# A minibinder for an antitoxin domain from Subtercola boreus

The binder covered a surface made of an alanine-rich helix, a group of tryptophans and a loop bearing small polar residues and an arginine. This surface belonged to the antitoxin Xre/MbcA/ParS-like toxin-binding domain-containing protein of Subtercola boreus.

Target sequence: MLTLPVSDPAVMGQVGALLRRRRAVKEYAAALSRARDVVSPAAAAAAQARENLIRVVRDEFGLHTSTQVATLMGSRSPGRSLASGLRTAGRLLFIRRLNAYQYPGFQFDGSGRIRPVIAPLIRLAKERGWDVEDAGLWLLSGTRYLHGDRPVDHLDNPEVVLEAAGEAWAQKW

Starting binder sequence: SELRKEYEKLFDEYEEFLEENNGKYSSLQLKLMMFQNKLDEAEAIKDEKEKKKAEEKLAKILEGLKEEFEKIKEDAKAQ

This is the structural model for those sequences.
């Protein structure tokens, strides 16, 4: 007997449907794990929550390919090397997908420049043991250090965001 | 494992909190996702001494997550 519980929204109404799907995935995973110890309910729900955050990034801000980043930044001959060079130098946030990297649109200003907060944020994440991808997704989540606001909504104020990250990531992983 | 049971209890309690508070203060969710990944890695360690060391580190991290959740609950009451 399979039960698919309905849950109220978690963060703003737009996340509520995602959490309901997370709970349904958790219930399904519990049934599967009784047959074998491969997937726990919490693990399944966590994976779904991560995918939901990635969808929020894509839907609100866009996810750019390497060549799109080059075009956005004004390259006359847009290829993949500009974005990959910036990524490996710790200057771009990214989402790893199967065969490629995608780059959240929120990190670029209206002129195609990388926002000043991004490189320091990535450096802090690395110092505190956070994967860069997770640091980027954290920006979409309401934090107590901004009184429940999402850091992504404050990116034009680097000091505020970096202070909040410093508090939120105080425990080293 | 005892550590996994503690984590799953925290995860469930936090999930109920999010439902009751319309998802305000959702950033702990990401830390719990990170914890899950680290716990899976630790449980896969074959050397029992290294596994126990990794689990002891995670137990300290989990304590910090519990403390953050208590602060979040206090913040929600102050609203």
């Amino acid at each position: 007997m399979l039960t698919l519980p309905v849950s109220d929204p978690a963060v703003m109404g737009q996340v509520g449907a995602l959490l309901r799907r997370r709970r349904a995935v958790k219930e399904y995973a519990a049934a599967l794990s009784r047959a074998r110890d491969v997937v726990s309910p919490a693990a399944a729900a966590a994976a779904q929550a991560r995918e939901n955050l990635i969808r929020v990034v894509r839907d609100e801000f866009g996810l750019h390919t390497s060549t799109q980043v080059a075009t956005l930044m004004g390259s006359r001959s847009p290829g993949r090397s500009l974005a990959s060079g910036l990524r490996t130098a710790g200057r771009l946030l990214f989402i790893r997908r199967l065969n490629a990297y995608q780059y959240p649109g929120f990190q670029f200003d209206g002129s195609g420049r990388i926002r000043p907060v991004i490189a320091p944020l990535i450096r802090l994440a690395k110092e505190r043991g956070w994967d860069v991808e997770d640091a980027g997704l954290w920006l979409l989540s309401g934090t107590r250090y901004l009184h429940g606001d999402r850091p992504v909504d404050h990116l034009d104020n680097p000091e505020v965001v970096l202070e909040a990250a410093g508090e939120a990531w105080a425990q080293k992983w | 494992s005892e550590l996994r049971k503690e984590y799953e209890k925290l995860f469930d309690e936090y999930e109920e909190f999010l439902e009751e508070n319309n998802g305000k203060y959702s950033s702990l969710q990401l830390k719990l996702m990170m914890f899950q990944n680290k716990l899976d890695e630790a449980e896969a360690i074959k050397d029992e001494k290294e596994k126990k060391k990794a689990e002891e580190k995670l137990a300290k991290i989990l304590e910090g997550l519990k403390e953050e959740f208590e602060k979040i609950k206090e913040d929600a009451k102050a609203q």

The binder had three helices, with the second supplying most of the interface. Each candidate carried substitutions in the template, the best binder up to that point. All structures and outcomes described here were computed rather than measured.

## Y25->H

With Y25->H, early in helix 2, the ranking was essentially unchanged. Tyrosine had rested against target R144 and G148, whereas histidine found no lasting partner, and binder S26 lost its hydrogen bonds to target G142. These contacts appeared dispensable here, but the template kept tyrosine.

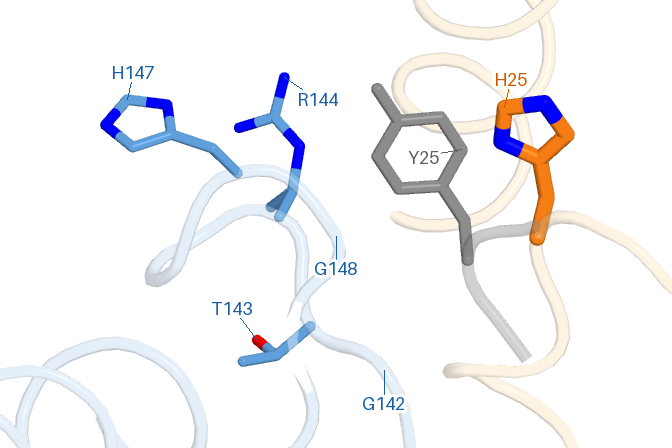
Y25->H near target G142, R144 and G148, with the old side chain gray, the new one orange and target residues blue. Each close-up shows one of several predicted models, with close polar atoms joined by dashes; the text goes by what most predictions agree on, which may be fewer bonds.

## K24->Q

The neighboring substitution K24->Q was predicted to be tolerated, without a gain, and was not adopted. Lysine had only grazed target H147 and G148, so little was lost when glutamine made no persistent contact.

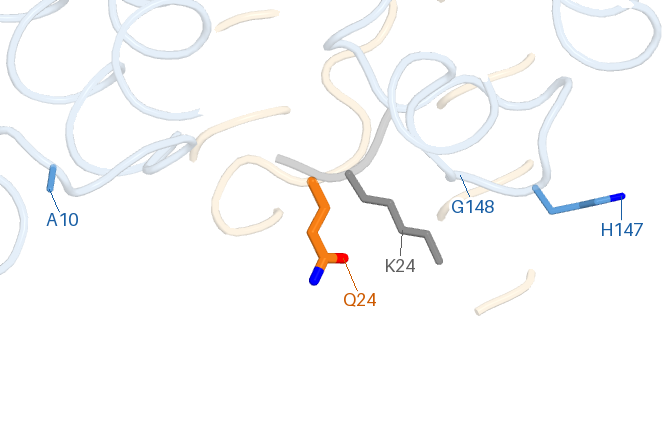
K24->Q beside target H147 and G148.

## F11->R

Predicted affinity held level with F11->R in helix 1. The ring had lain on target A42 and A45, while arginine merely brushed A42, and the salt bridge from binder D12 to target K26 disappeared. This edge seemed forgiving, although the template retained phenylalanine.

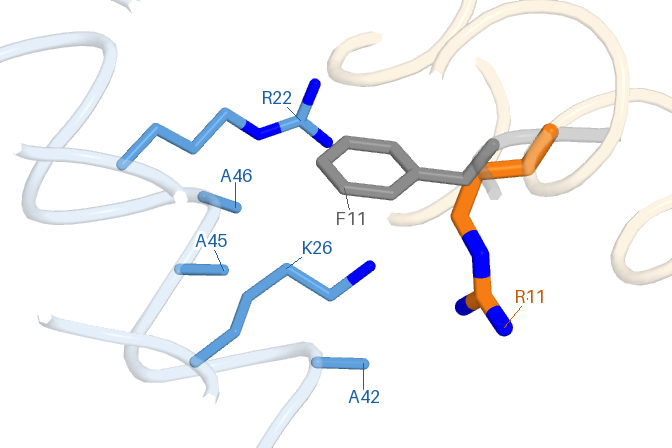
F11->R near target A42, A45 and A46.

## M34->W

The M34->W candidate, altered in helix 2, ranked worse and was dropped. Methionine had fitted among target W130, D134 and W173. Tryptophan kept both aromatic neighbors and hydrogen-bonded to D134, but binder K31 and L65 lost contact with target W173. The bulky ring probably disturbed the surrounding fit.

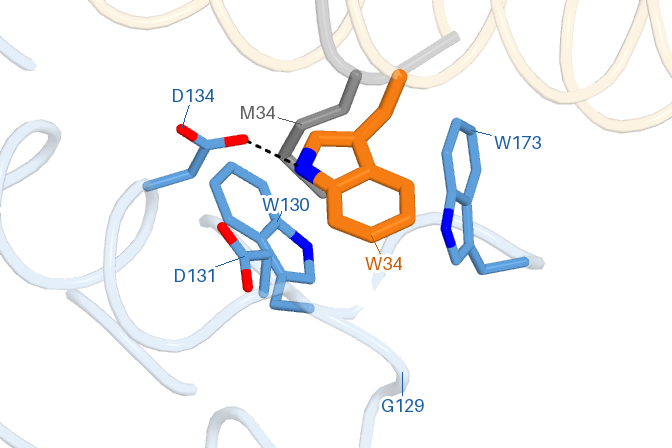
M34->W among target W130, D134 and W173.

## S27->D and F69->Y

Together, S27->D and F69->Y raised predicted affinity, and both entered the template. Serine, in helix 2, had hydrogen-bonded to the backbone of target G142. Aspartate preserved the backbone pairing with G142 and added hydrogen bonds to target W138 and T143, suitable donors for a carboxylate. Position 69, in helix 3, had no stable target partner before or after, but this candidate could not separate the two effects.

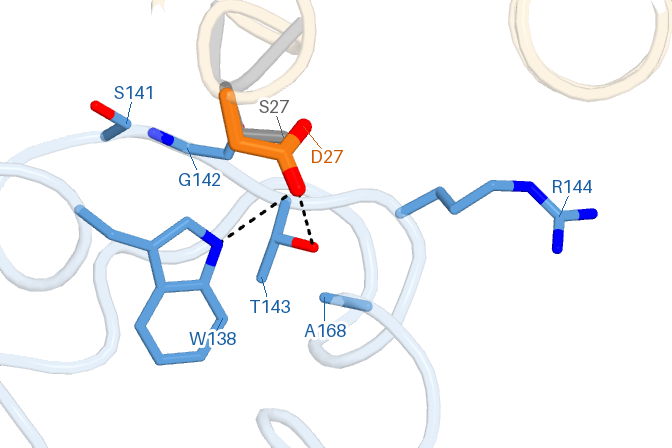
S27->D beside target W138, G142 and T143.

## L18->N

L18->N in helix 1 was predicted to be advantageous and was carried forward. Neither side chain engaged the target steadily, so direct contacts did not explain the gain. Elsewhere, binder K24 formed a backbone hydrogen bond with target T143, and binder I72 met target R144, suggesting that the helices settled differently against the loop.

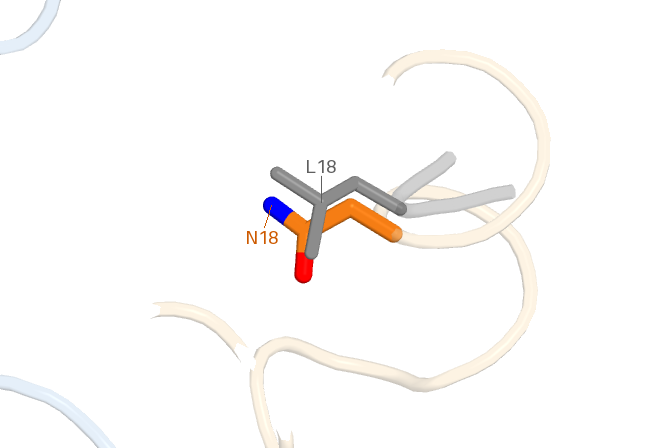
L18->N, with no target residue close enough to be drawn.

## D27->S

Predicted affinity fell steeply with the reversion D27->S, so aspartate stayed. Serine still bonded to target G142 but gave up the hydrogen bonds to W138 and T143, and binder K24 lost its backbone link to the loop. Because Y69 remained, this candidate isolated the value of aspartate.

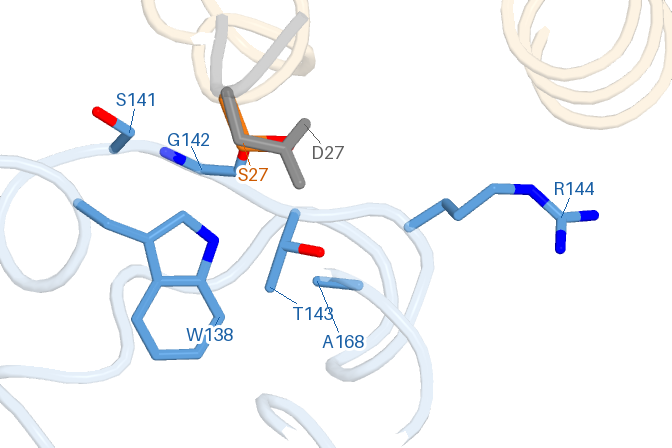
D27->S beside target W138, G142 and T143.

## M34->R and D75->W

Combining M34->R with D75->W ranked far worse, and neither was kept. Arginine bonded to the backbone of target G129 but lost contact with D134 and placed a charge beside W130 and W173. In helix 3, tryptophan exchanged a salt bridge with target R144 for packing against R144 and H147. Either change could have been responsible.

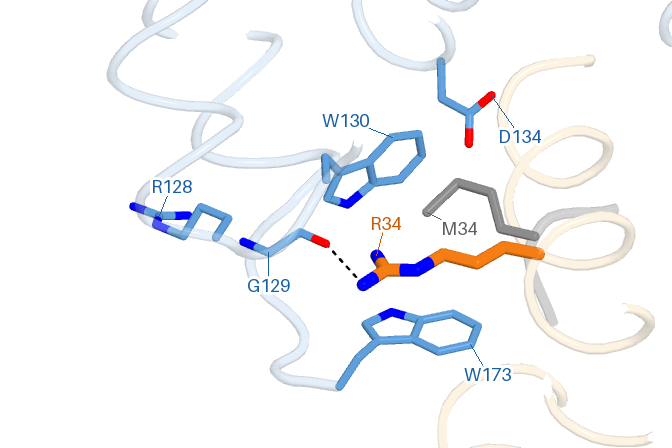
M34->R near target G129, W130, D134 and W173.

## D27->E and D75->G

The candidate with D27->E and D75->G was predicted to bind much more weakly and was discarded. Glutamate still hydrogen-bonded to target W138 and T143, but the backbone pairing of binder positions 24, 26 and 27 with the loop was lost. Its extra length may have pushed the chains apart, although glycine also removed the salt bridge to target R144.

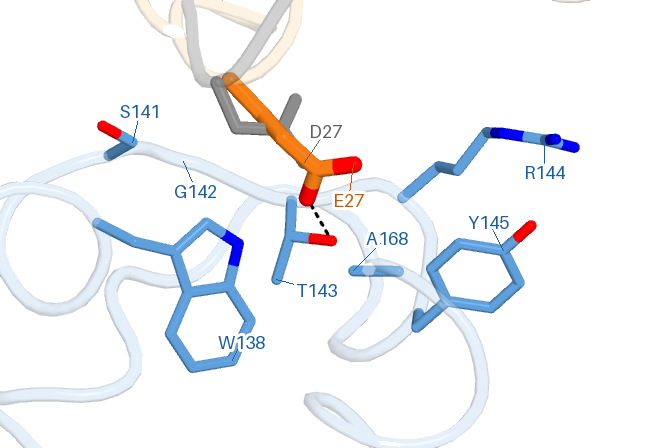
D27->E beside target W138, G142 and T143.

## L65->I

L65->I in helix 3 had a neutral predicted effect, leaving the template unchanged. Both isomers lay against target W173, which apparently accepted either hydrophobic shape.

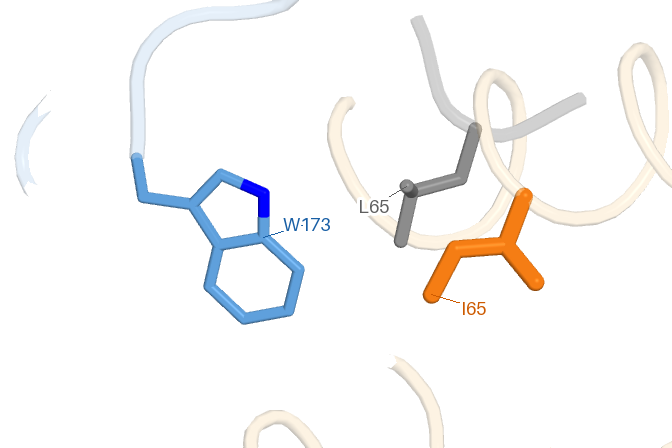
L65->I against target W173.

## F11->M and D27->I

F11->M with D27->I was predicted to be severely damaging and was rejected. The binder could not be placed reliably, so no new contacts could be read. Isoleucine's side chain could not have reproduced aspartate's hydrogen bonds to target W138 and T143, a plausible cause, though the ring facing target A42 and A45 was also gone.

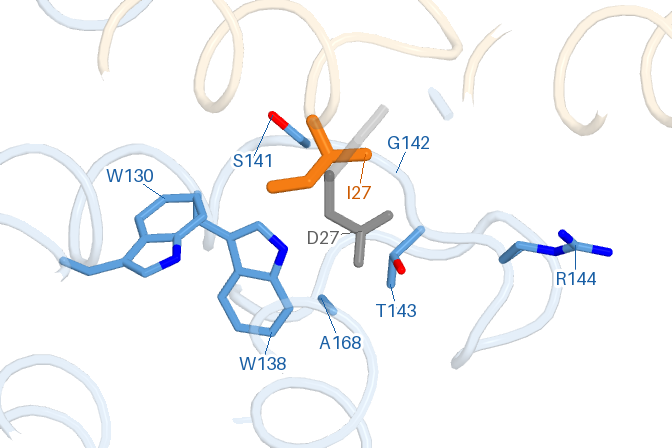
D27->I with target W138, G142 and T143.

## E8->Q and D27->Y

The predicted effect of E8->Q with D27->Y was strongly negative, and the template stood. In helix 1, glutamine traded a glancing contact with target S40 for packing against A42. Tyrosine lay along target T143, R144 and Y145 without aspartate's hydrogen bonds. It was probably too large for that site, though its effect was not isolated.

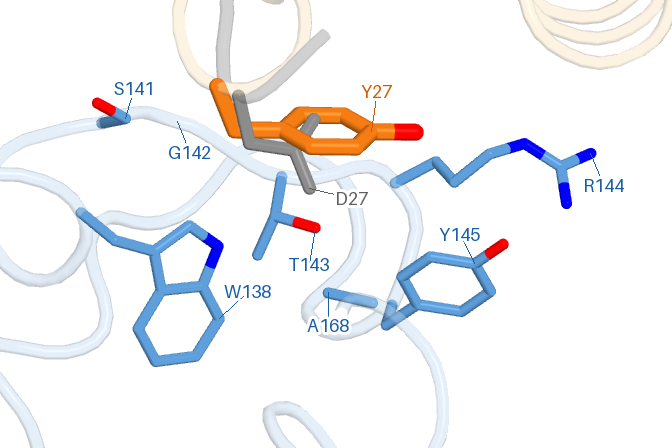
D27->Y near target W138, T143, R144 and Y145.

## L30->V

With L30->V in helix 2, the candidate was predicted to bind more tightly and became the template. Valine retained leucine's contacts with target W130 and W138 but released L137, while binder M33 gained target L53. The shorter hydrophobic side chain may have let the helix seat more comfortably.

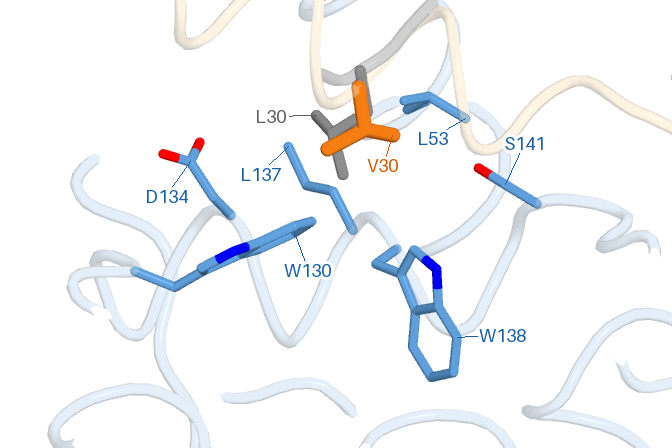
L30->V among target L53, W130, L137 and W138.

## R4->M

R4->M, near the start of helix 1, left predicted affinity much as it was and was not retained. Arginine had scarcely reached target S40, and methionine had no regular partner. New contacts from binder Y7 to target A42 and from binder Q36 to the backbone of target A43 brought no evident benefit.

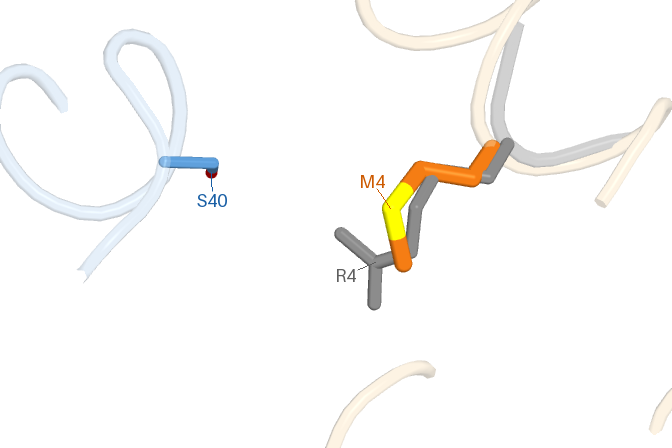
R4->M near target S40.

## Y25->T and D27->Q

The pair Y25->T and D27->Q ranked worse and was set aside. Threonine lost tyrosine's contact with target R144. Glutamine touched target G142 and T143 but made none of aspartate's hydrogen bonds, and the neighboring backbone pairing came apart. The earlier tolerance of histidine at position 25 pointed toward glutamine as the cause, without proving it.

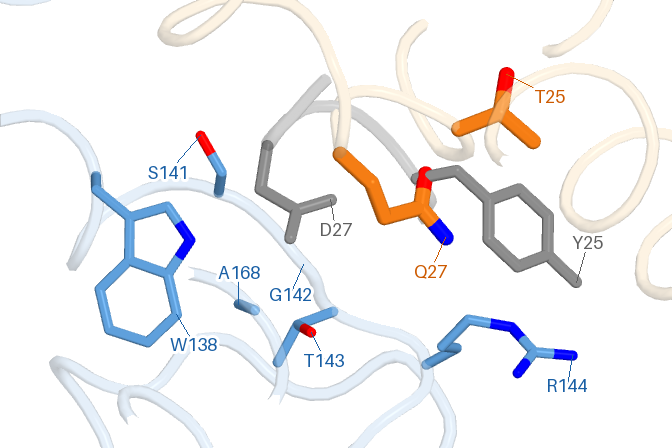
D27->Q and Y25->T near target W138, G142, T143 and R144.

## E8->P

The E8->P candidate ranked alongside the template and did not replace it. Proline met target A42 just as glutamate had. Although proline often disrupts helices, no cost was apparent in this part of helix 1.

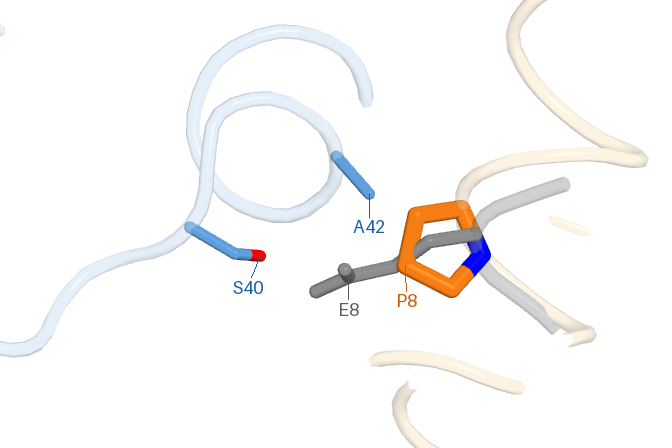
E8->P near target S40 and A42.

## D27->G and K71->E

Predicted affinity fell when D27->G accompanied K71->E, and neither was adopted. Glycine kept only the backbone pairing with target G142. In helix 3, glutamate turned lysine's packing against target R144 into a salt bridge, which seemingly could not offset the missing bonds to target W138 and T143.

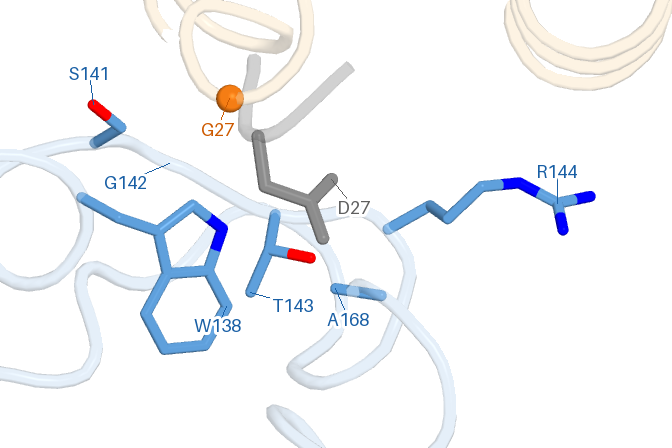
D27->G beside target W138, G142 and T143.

## V30->T

V30->T had a negative predicted effect, so valine remained. Threonine, similar in shape, still touched target W130 and W138 and added a hydrogen bond to S141. That bond probably failed to repay the cost of moving a hydroxyl from water into aromatic surroundings.

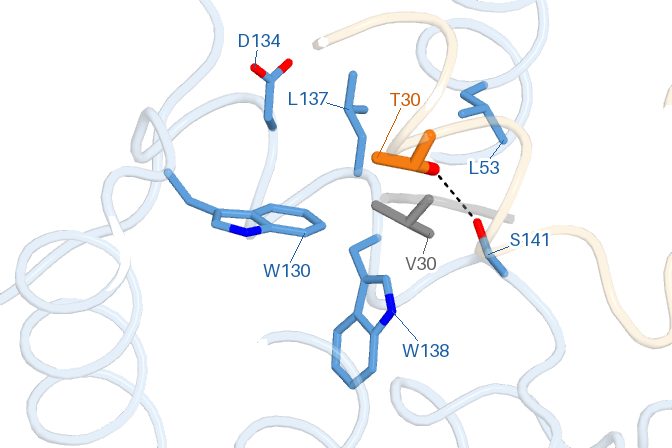
V30->T among target W130, W138 and S141.

## The resulting design and the target's preferences

The best design carried L18->N, S27->D, L30->V and F69->Y. It ranked far better than the start, and its interface was predicted with confidence.

Final binder sequence: SELRKEYEKLFDEYEEFNEENNGKYSDLQVKLMMFQNKLDEAEAIKDEKEKKKAEEKLAKILEGLKEEYEKIKEDAKAQ

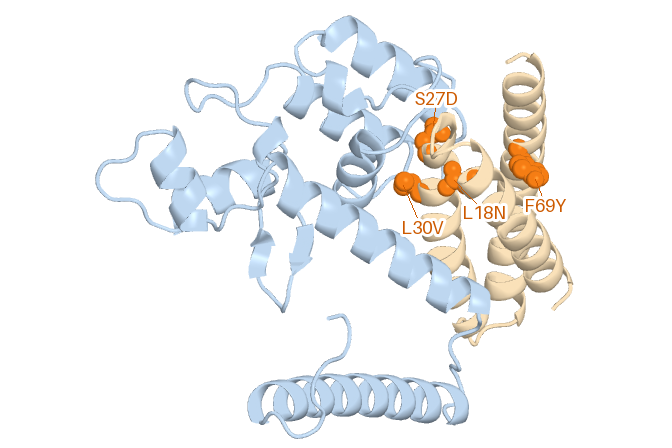
The final complex, with the target pale blue, the binder pale orange and side chains that differ from the start as orange spheres.

The predictions most clearly favored aspartate at binder position 27. Its short carboxylate reached target W138 and T143 while the nearby binder backbone paired with target G142 and T143. Every candidate that replaced it ranked worse, although only serine was tested alone.

Against the target's tryptophans, the predictions favored nonpolar side chains of modest size: valine over leucine or threonine at binder position 30, methionine over tryptophan at 34, and either leucine or isoleucine at 65. Binder K31, F35, K38 and I61 also surrounded target W173, and binder M33 lay on the alanine-rich helix, but none of these was varied. Binder D75 paired with target R144, though its contribution was never isolated.

Asparagine was favored over leucine at binder position 18, presumably indirectly, while positions 4, 8, 11, 24 and 25 tolerated the single substitutions tried. The changes to avoid, by these predictions, were the loss of aspartate at 27, a hydroxyl at 30 and extra bulk at 34, even when they brought a new hydrogen bond.